The target was a bacterial EVE domain-containing protein.

Target sequence: MNYWLIKSDPEDYGWEHLVKDKKTNWTGVRNFAARNHLKQMKAGDLVLFYHSQKTQAIVGISKVTKEFFKDPTSDDDTWGAVEIQAVKSFKQPVTLKEVKADKELQTFPLVRISRLSVMPVTETEFWKILEMGETRI

Starting nanobody, numbered sequentially along the chain: QVKLQESGGGLVQPGGSLRLSCASSVPLVYFNVVGWYRQAPGKQRELVAGIFRGGSTNYADSVKGRFTISRDDAKNTVFLQMNSLTTEDTAVYYCNAGVRNDDAKEDYWGQGTQVTVSS

Predicted starting complex, target first:
């Protein structure tokens, strides 16, 4: 099982939208590194949902329900998508400031790479973040 | 390729009603938002109504209470029911579908359908 994080501006598509929808196709990825991470996702992998822009916090846990497929909104076969399903809301959002302050998360890509919308999360990082969010699955 | 095709425009008297339809070649569930814009002669294109994947809606103030947006995902179609039409509603109406991601904000447009409100 692998762990991931995706970013989204809550004004465009936030965690509350995904909870209401239950599932969504994660279309619109247009960065090669992010697309390569999508290609590595497997069904059942857990995906942290991060609100970007003004909010800057991890707010929920989703899971991959459909593995990489061609993004139908693009004319170009380069780009793809996955399907994700809401699993659980964090009891306490975990802010970017809290992540940056934690000694165990200093090498986490969220801290080190500002322009990456899809990234891997190690198992240790994932469970640490859930602990910070007071959330169990 | 994303293709959007509007239908249902035409000539109608003040106080009348029209129902616009927009068929999408790509299932609507792949877009974050779909909706309708309009452009009257000599004016900028303006949002009329939008409907998000989860069903929440937004409307321009000038159409609230008179227009209703809806979607049928099984038919890949978005609708605009326009009631109590006035001459101020005369415009070309465009279907729009939006992809919203931190990587990209992309909009797809139909060709437009003319709505004319006149005696």
């Amino acid at each position: 099982m692998n762990y991931w994080l995706i970013k989204s501006d809550p004004e465009d598509y936030g965690w509350e939208h995904l909870v209401k929808d239950k599932k969504t196709n994660w279309t619109g990825v247009r960065n090669f590194a992010a697309r390569n991470h999508l290609k590595q996702m497997k069904a059942g992998d857990l995906v942290l949902f991060y609100h970007s822009q003004k909010t800057q916090a991890i707010v929920g846990i989703s899971k991959v329900t459909k593995e990489f497929f061609k993004d139908p909104t693009s004319d170009d076969d380069t780009w793809g998508a996955v399907e994700i399903q809401a699993v659980k809301s964090f009891k306490q959002p975990v802010t970017l400031k809290e992540v940056k302050a934690d000694k165990e998360l200093q090498t986490f890509p969220l801290v080190r790479i500002s322009r990456l919308s899809v990234m891997p999360v190690t198992e240790t990082e994932f469970w640490k973040i859930l602990e910070m969010g007071e959330t169990r699955i | 390729q994303v293709k959007l095709q509007e239908s249902g425009g035409g000539l109608v008297q003040p106080g009348g009603s029209l129902r616009l339809s927009c068929a999408s070649s790509v299932p609507l569930v792949y877009f974050n938002v779909v909706g309708w814009y309009r452009q009257a002669p000599g004016k900028q294109r303006e949002l009329v109504a939008g409907i998000f994947r989860g069903g929440s809606t937004n409307y321009a103030d000038s159409v609230k209470g008179r227009f209703t947006i809806s979607r049928d995902d099984a038919k890949n179609t978005v609708f605009l029911q326009m009631n109590s039409l006035t001459t101020e509603d005369t415009a070309v109406y465009y279907c729009n579908a939006g992809v919203r991601n931190d990587d990209a904000k992309e909009d797809y447009w139909g060709q437009g359908t003319q709505v004319t409100v006149s005696s």

All structures and changes in binding described here were predicted, not measured.

The first step, Arg100→Asn with Asp103→Tyr in the binder's CDR3, was predicted to be neutral. Asn100 let go of target Asp12, while Tyr103 exchanged hydrogen bonds to target Arg30, Asn31 and Ser117 for packing against Arg115. The binder shifted, and new contacts elsewhere may have offset the losses. The starting sequence remained the working design.

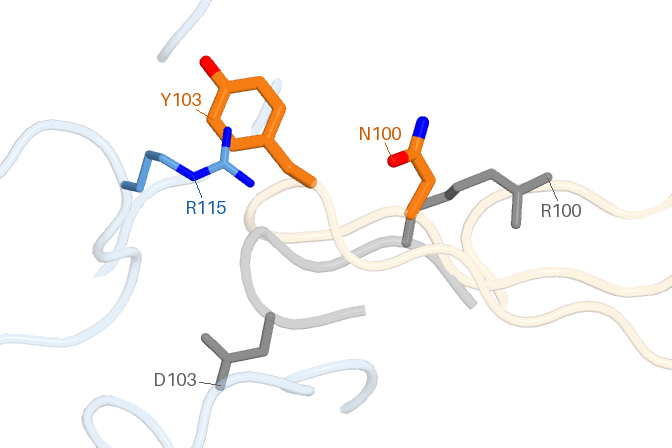
Asp103→Tyr and Arg100→Asn with target Arg115; old side chains are gray, new ones orange and target residues blue. Here and below, any dashes link polar atoms that lie close in one sampled model; the discussion ignores those that don't recur across predictions.

Tyr30→Ile in CDR1 with Asn101→Tyr in CDR3 was predicted to diminish binding sharply. Tyr30 had lain against target Asn25, Thr27, Phe69 and Pro72, and Asn101 had hydrogen-bonded to the Thr27 backbone. The variant could not be placed reliably, and either substitution could have been responsible.

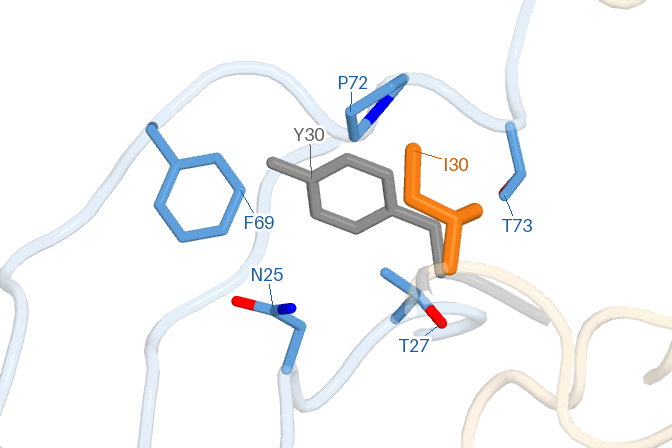
Tyr30→Ile with target Asn25, Thr27, Phe69 and Pro72.

Pairing Tyr30→Val with Asp103→Arg was predicted to be strongly deleterious. No dependable binding mode emerged. Besides removing the CDR1 ring, the pair put a long cation where aspartate had hydrogen-bonded to the backbone of target Arg30 and Asn31, plausibly a poor match for that loop.

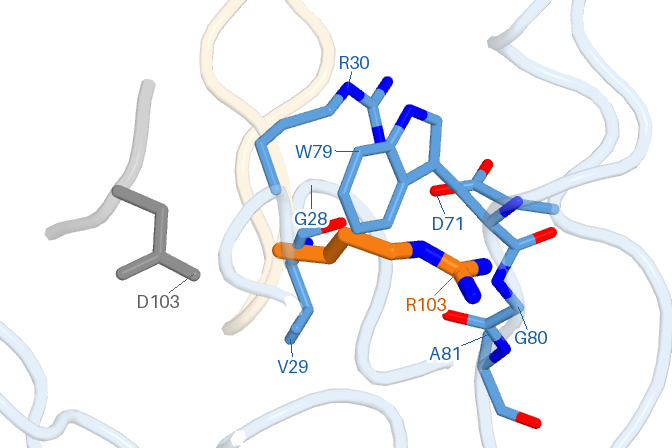
Asp103→Arg with target Gly28, Val29 and Arg30.

Val99→Asn and Asp102→Gln, both in CDR3, were together predicted to diminish binding. Asn99 kept valine's contact with target Thr73 and added hydrogen bonds to it and Thr27. Gln102 held target Lys7 and Ser52 and reached Ser117, but lost Ser8 and the bond to the Asp9 backbone. The new polar contacts apparently did not repay those losses.

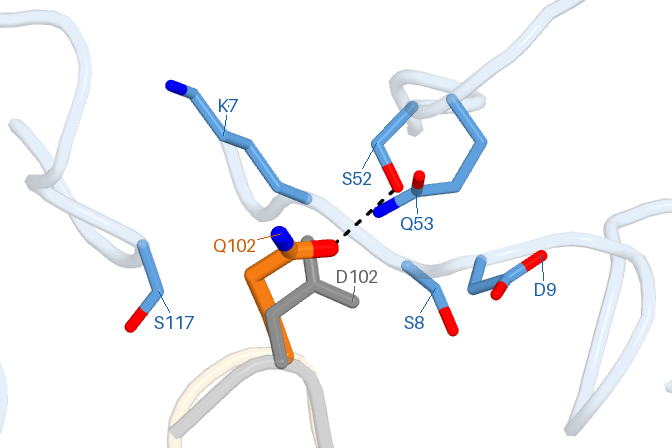
Asp102→Gln with target Lys7, Ser8, Asp9 and Ser52.

At the same positions, Val99→Asp with Asp102→Lys was predicted to be severely deleterious. The complex was too uncertain to read contacts from, although lysine would have brought positive charge toward target Lys7, and aspartate would have put a charge where valine met target Thr73.

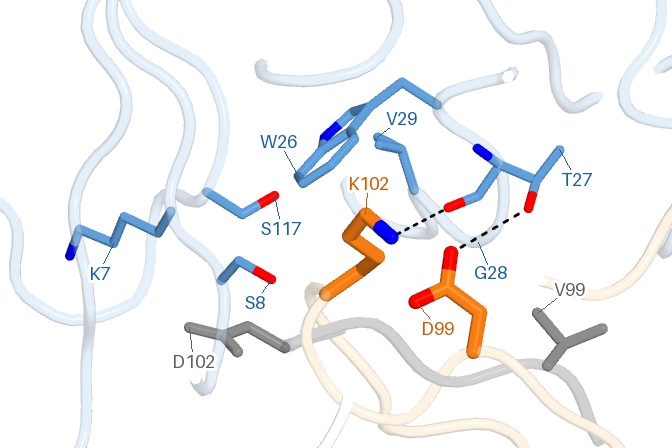
Asp102→Lys and Val99→Asp with target Lys7, Ser8 and Thr27.

Arg53→Thr in CDR2 was predicted to boost binding and entered the working design. Arginine had packed against and hydrogen-bonded to target Thr24, whereas threonine only grazed Asp21. The contacts did not explain the gain.

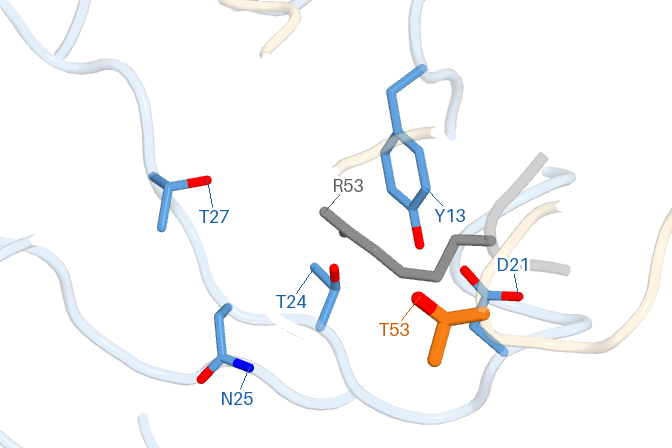
Arg53→Thr with target Asp21 and Thr24.

Further along CDR2, Ser56→Val was predicted to be neutral. Valine rested against target Lys20, which serine had only brushed, but that extra nonpolar contact seemed too small to matter, and serine stayed.

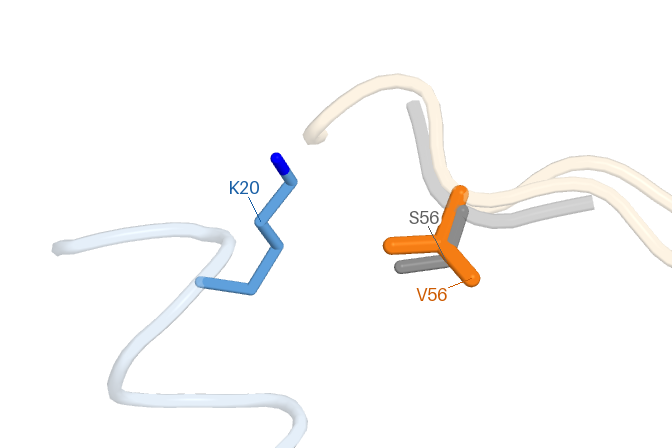
Ser56→Val with target Lys20.

Ser56→Leu with Glu106→Gly in CDR3 was predicted to diminish binding greatly. Leucine reached target His17 and Lys20, but glycine abolished the salt bridge to target Arg30. Nearby, binder Asp102 lost target Ser8, and binder Asp103 lost Val29 and Asn31. This suggested that removing the charge and adding backbone flexibility had loosened CDR3.

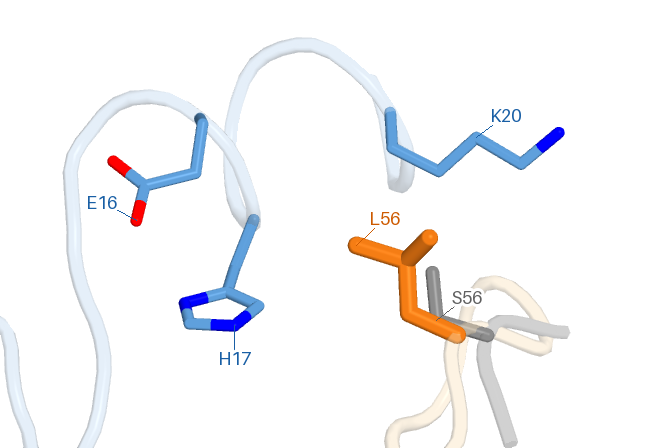
Ser56→Leu with target Glu16, His17 and Lys20.

The step combining Val99→Tyr and Asp102→Lys was predicted to be highly deleterious. It yielded no trustworthy arrangement of the two chains. Repulsion from target Lys7 was again a possible cause, though a bulky ring replacing valine beside target Thr73 could also have contributed.

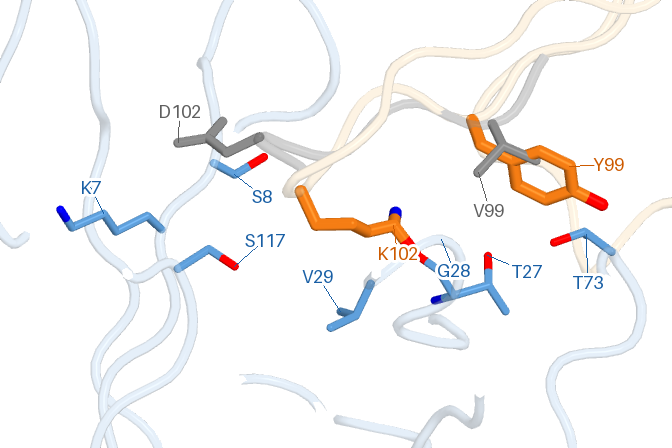
Asp102→Lys and Val99→Tyr with target Lys7, Ser8 and Thr73.

In CDR3, Arg100→Lys with Tyr108→Ser was predicted to be deleterious. Lysine preserved both the positive charge and the contact with target Asp12, whereas serine lost tyrosine's hydrogen bond to the target Thr73 backbone. The shorter reach at 108 was the likelier cause, though it was not tested alone.

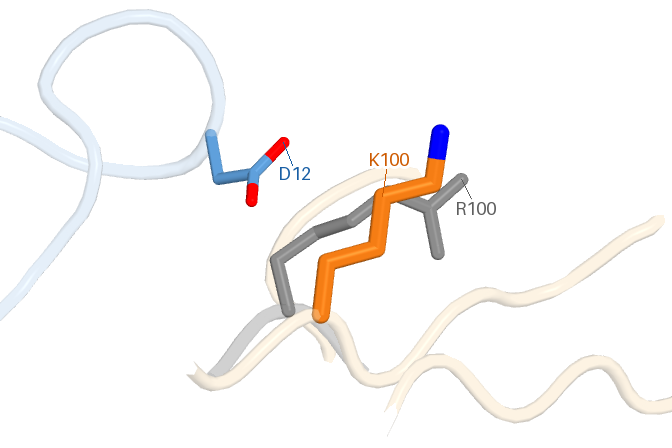
Arg100→Lys with target Asp12.

For Tyr30→Ser with Asp102→Asn, the prediction was greatly diminished binding. The binder found no convincing placement. Serine was probably too small to cover the target patch around Phe69 and Pro72, and asparagine removed the negative charge beside target Lys7; the two effects could not be separated.

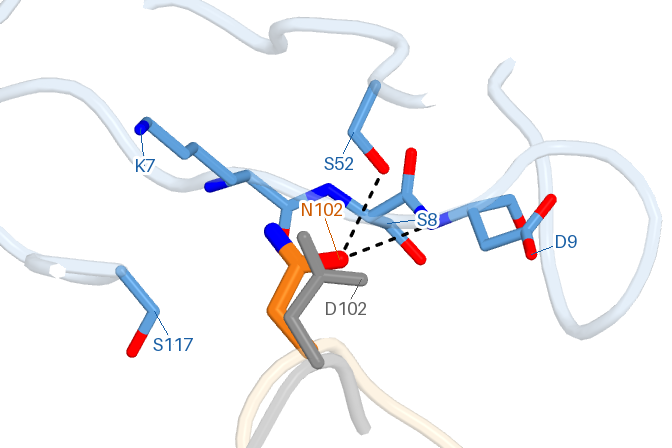
Asp102→Asn with target Lys7, Asp9 and Ser52.

The CDR2 pair Phe52→Leu and Gly54→Phe was predicted to be strongly deleterious. Leu52 still met target His17, and Phe54 kept the backbone hydrogen bond to target Asp21 while adding packing there and on Lys20. Binder Asp102 lost target Ser8, but the contacts hardly accounted for so large a drop. Glycine may have allowed a turn geometry that larger residues strain.

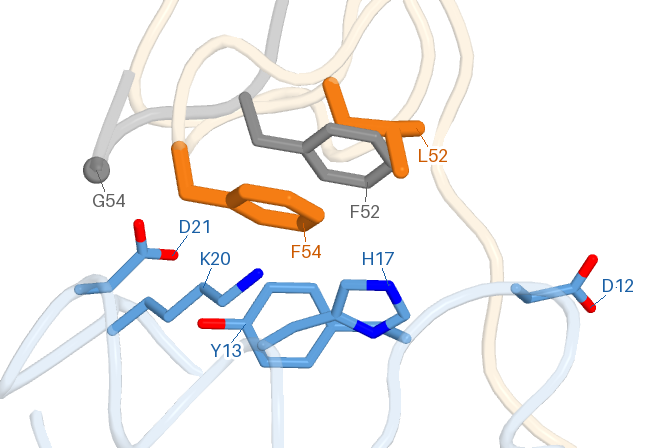
Gly54→Phe and Phe52→Leu with target His17, Lys20 and Asp21.

Phe52→Leu alone was predicted to diminish binding, though less than the pair had. Leucine retained target His17 and added Asp21, so the loss may have reflected a better fit of the flat ring against histidine. The comparison also implied that Gly54→Phe had carried a cost of its own.

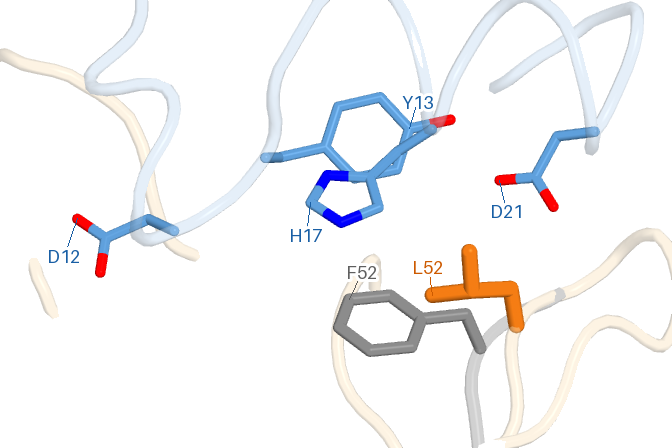
Phe52→Leu with target Tyr13, His17 and Asp21.

Thr53→Arg with Asp102→Trp was predicted to be beneficial, and both substitutions were carried forward. The restored arginine leaned on target Asp21, which threonine had scarcely reached. Tryptophan gave up the bond to the target Asp9 backbone, kept Lys7, Ser8 and the Ser52 hydrogen bond, and extended to Arg115 and Ser117. Since threonine had earlier outperformed arginine at 53, the gain probably came from the indole, whose broad face can lie against lysine and arginine side chains.

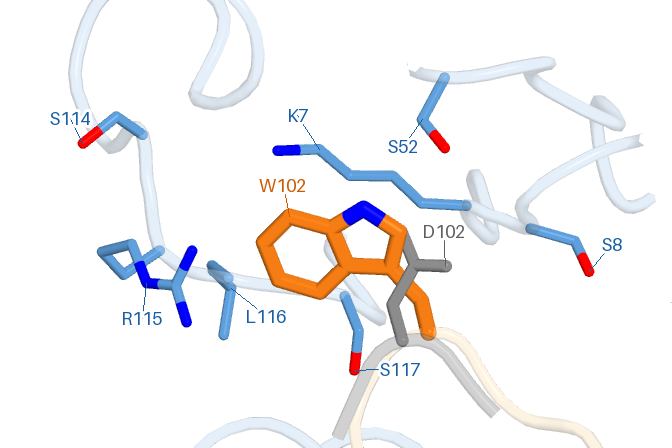
Asp102→Trp with target Lys7, Ser52, Arg115 and Ser117.

Arg53→Tyr with Gly54→Asn was predicted to diminish binding severely. Tyr53 engaged target Tyr13, His17 and Asp21, but Asn54 lost glycine's backbone bond to Asp21. In CDR1, binder Val29 and Tyr30 also lost backbone bonds to target Asn25 and Thr27. New contacts apparently could not replace this main-chain pairing.

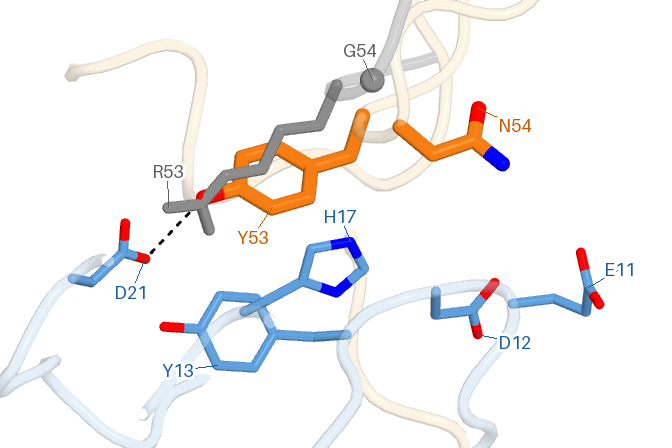
Arg53→Tyr and Gly54→Asn with target Tyr13, His17 and Asp21.

In CDR1, Phe31→Leu with Asn32→Gly was predicted to be highly deleterious. Phe31 had rested on target Thr73 and Asn32 on target Tyr13. The variant's position was too uncertain to interpret, but trimming both side chains may have deprived the loop of packing and rigidity.

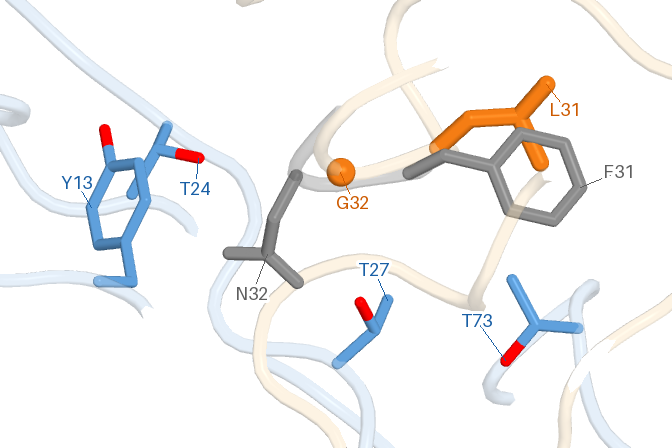
Asn32→Gly and Phe31→Leu with target Tyr13 and Thr73.

Tyr30→Phe with Ser56→Leu was predicted to boost binding, and both joined the working design. Phenylalanine kept tyrosine's packing on target Asn25, Thr27, Phe69 and Pro72 and its backbone bond to Thr27, so the hydroxyl appeared dispensable. Leucine added nonpolar contact with target His17 and Lys20, this time with binder Glu106 intact. That packing was a plausible source of the gain, although neither substitution was tested alone.

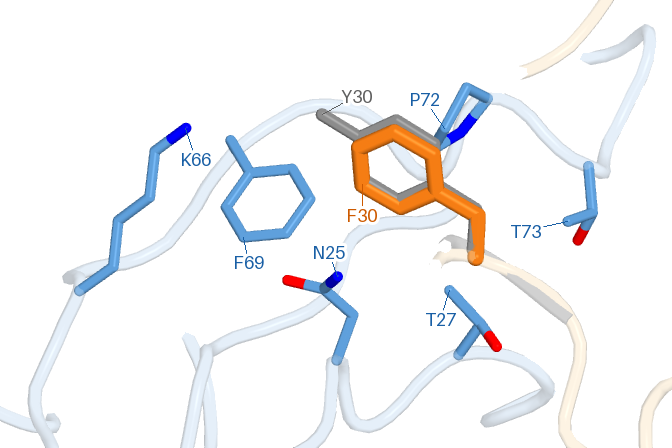
Tyr30→Phe with target Asn25, Thr27, Phe69 and Pro72.

This was the best design overall, predicted to bind far better than the start through a confidently modelled interface. It carried Tyr30→Phe, Ser56→Leu and Asp102→Trp, with position 53 back at arginine.

Final sequence: QVKLQESGGGLVQPGGSLRLSCASSVPLVFFNVVGWYRQAPGKQRELVAGIFRGGLTNYADSVKGRFTISRDDAKNTVFLQMNSLTTEDTAVYYCNAGVRNWDAKEDYWGQGTQVTVSS

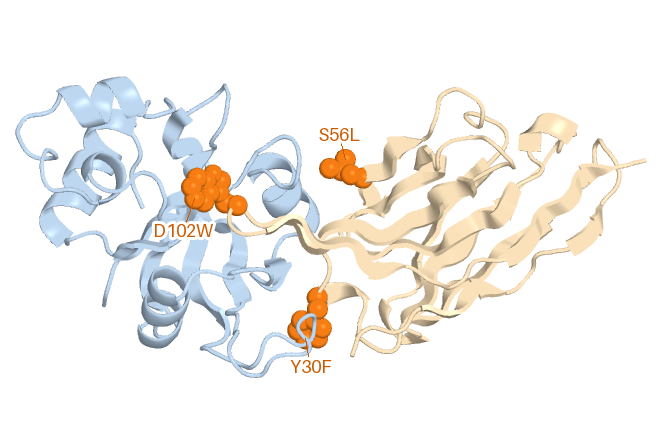
The final complex, with the target pale blue, the binder pale orange and side chains that differ from the start as orange spheres.

Taken together, the predictions favored a binder that used all three loops. In CDR1 they favored an aromatic ring at 30 against target Phe69 and Pro72, with Phe31 and Asn32 retained. In CDR2 they favored phenylalanine at 52, glycine at 54 with its backbone bond to target Asp21, and leucine at 56 against target His17 and Lys20. In CDR3 they favored tryptophan at 102 against target Lys7 and Arg115, glutamate at 106 paired with target Arg30, and retention of Val99, Asn101, Asp103 and Tyr108 along the target's loops.

The changes to avoid, mostly inferred from paired substitutions, were a nonaromatic residue at binder position 30, leucine at 52, a side chain at 54, lysine at 102, arginine at 103, and shortening of 106 or 108. Extra contacts alone were an unreliable guide: added packing accompanied better predicted binding when the aromatic anchors, the salt bridge to target Arg30 and the backbone bonds of CDR1 and CDR2 were preserved.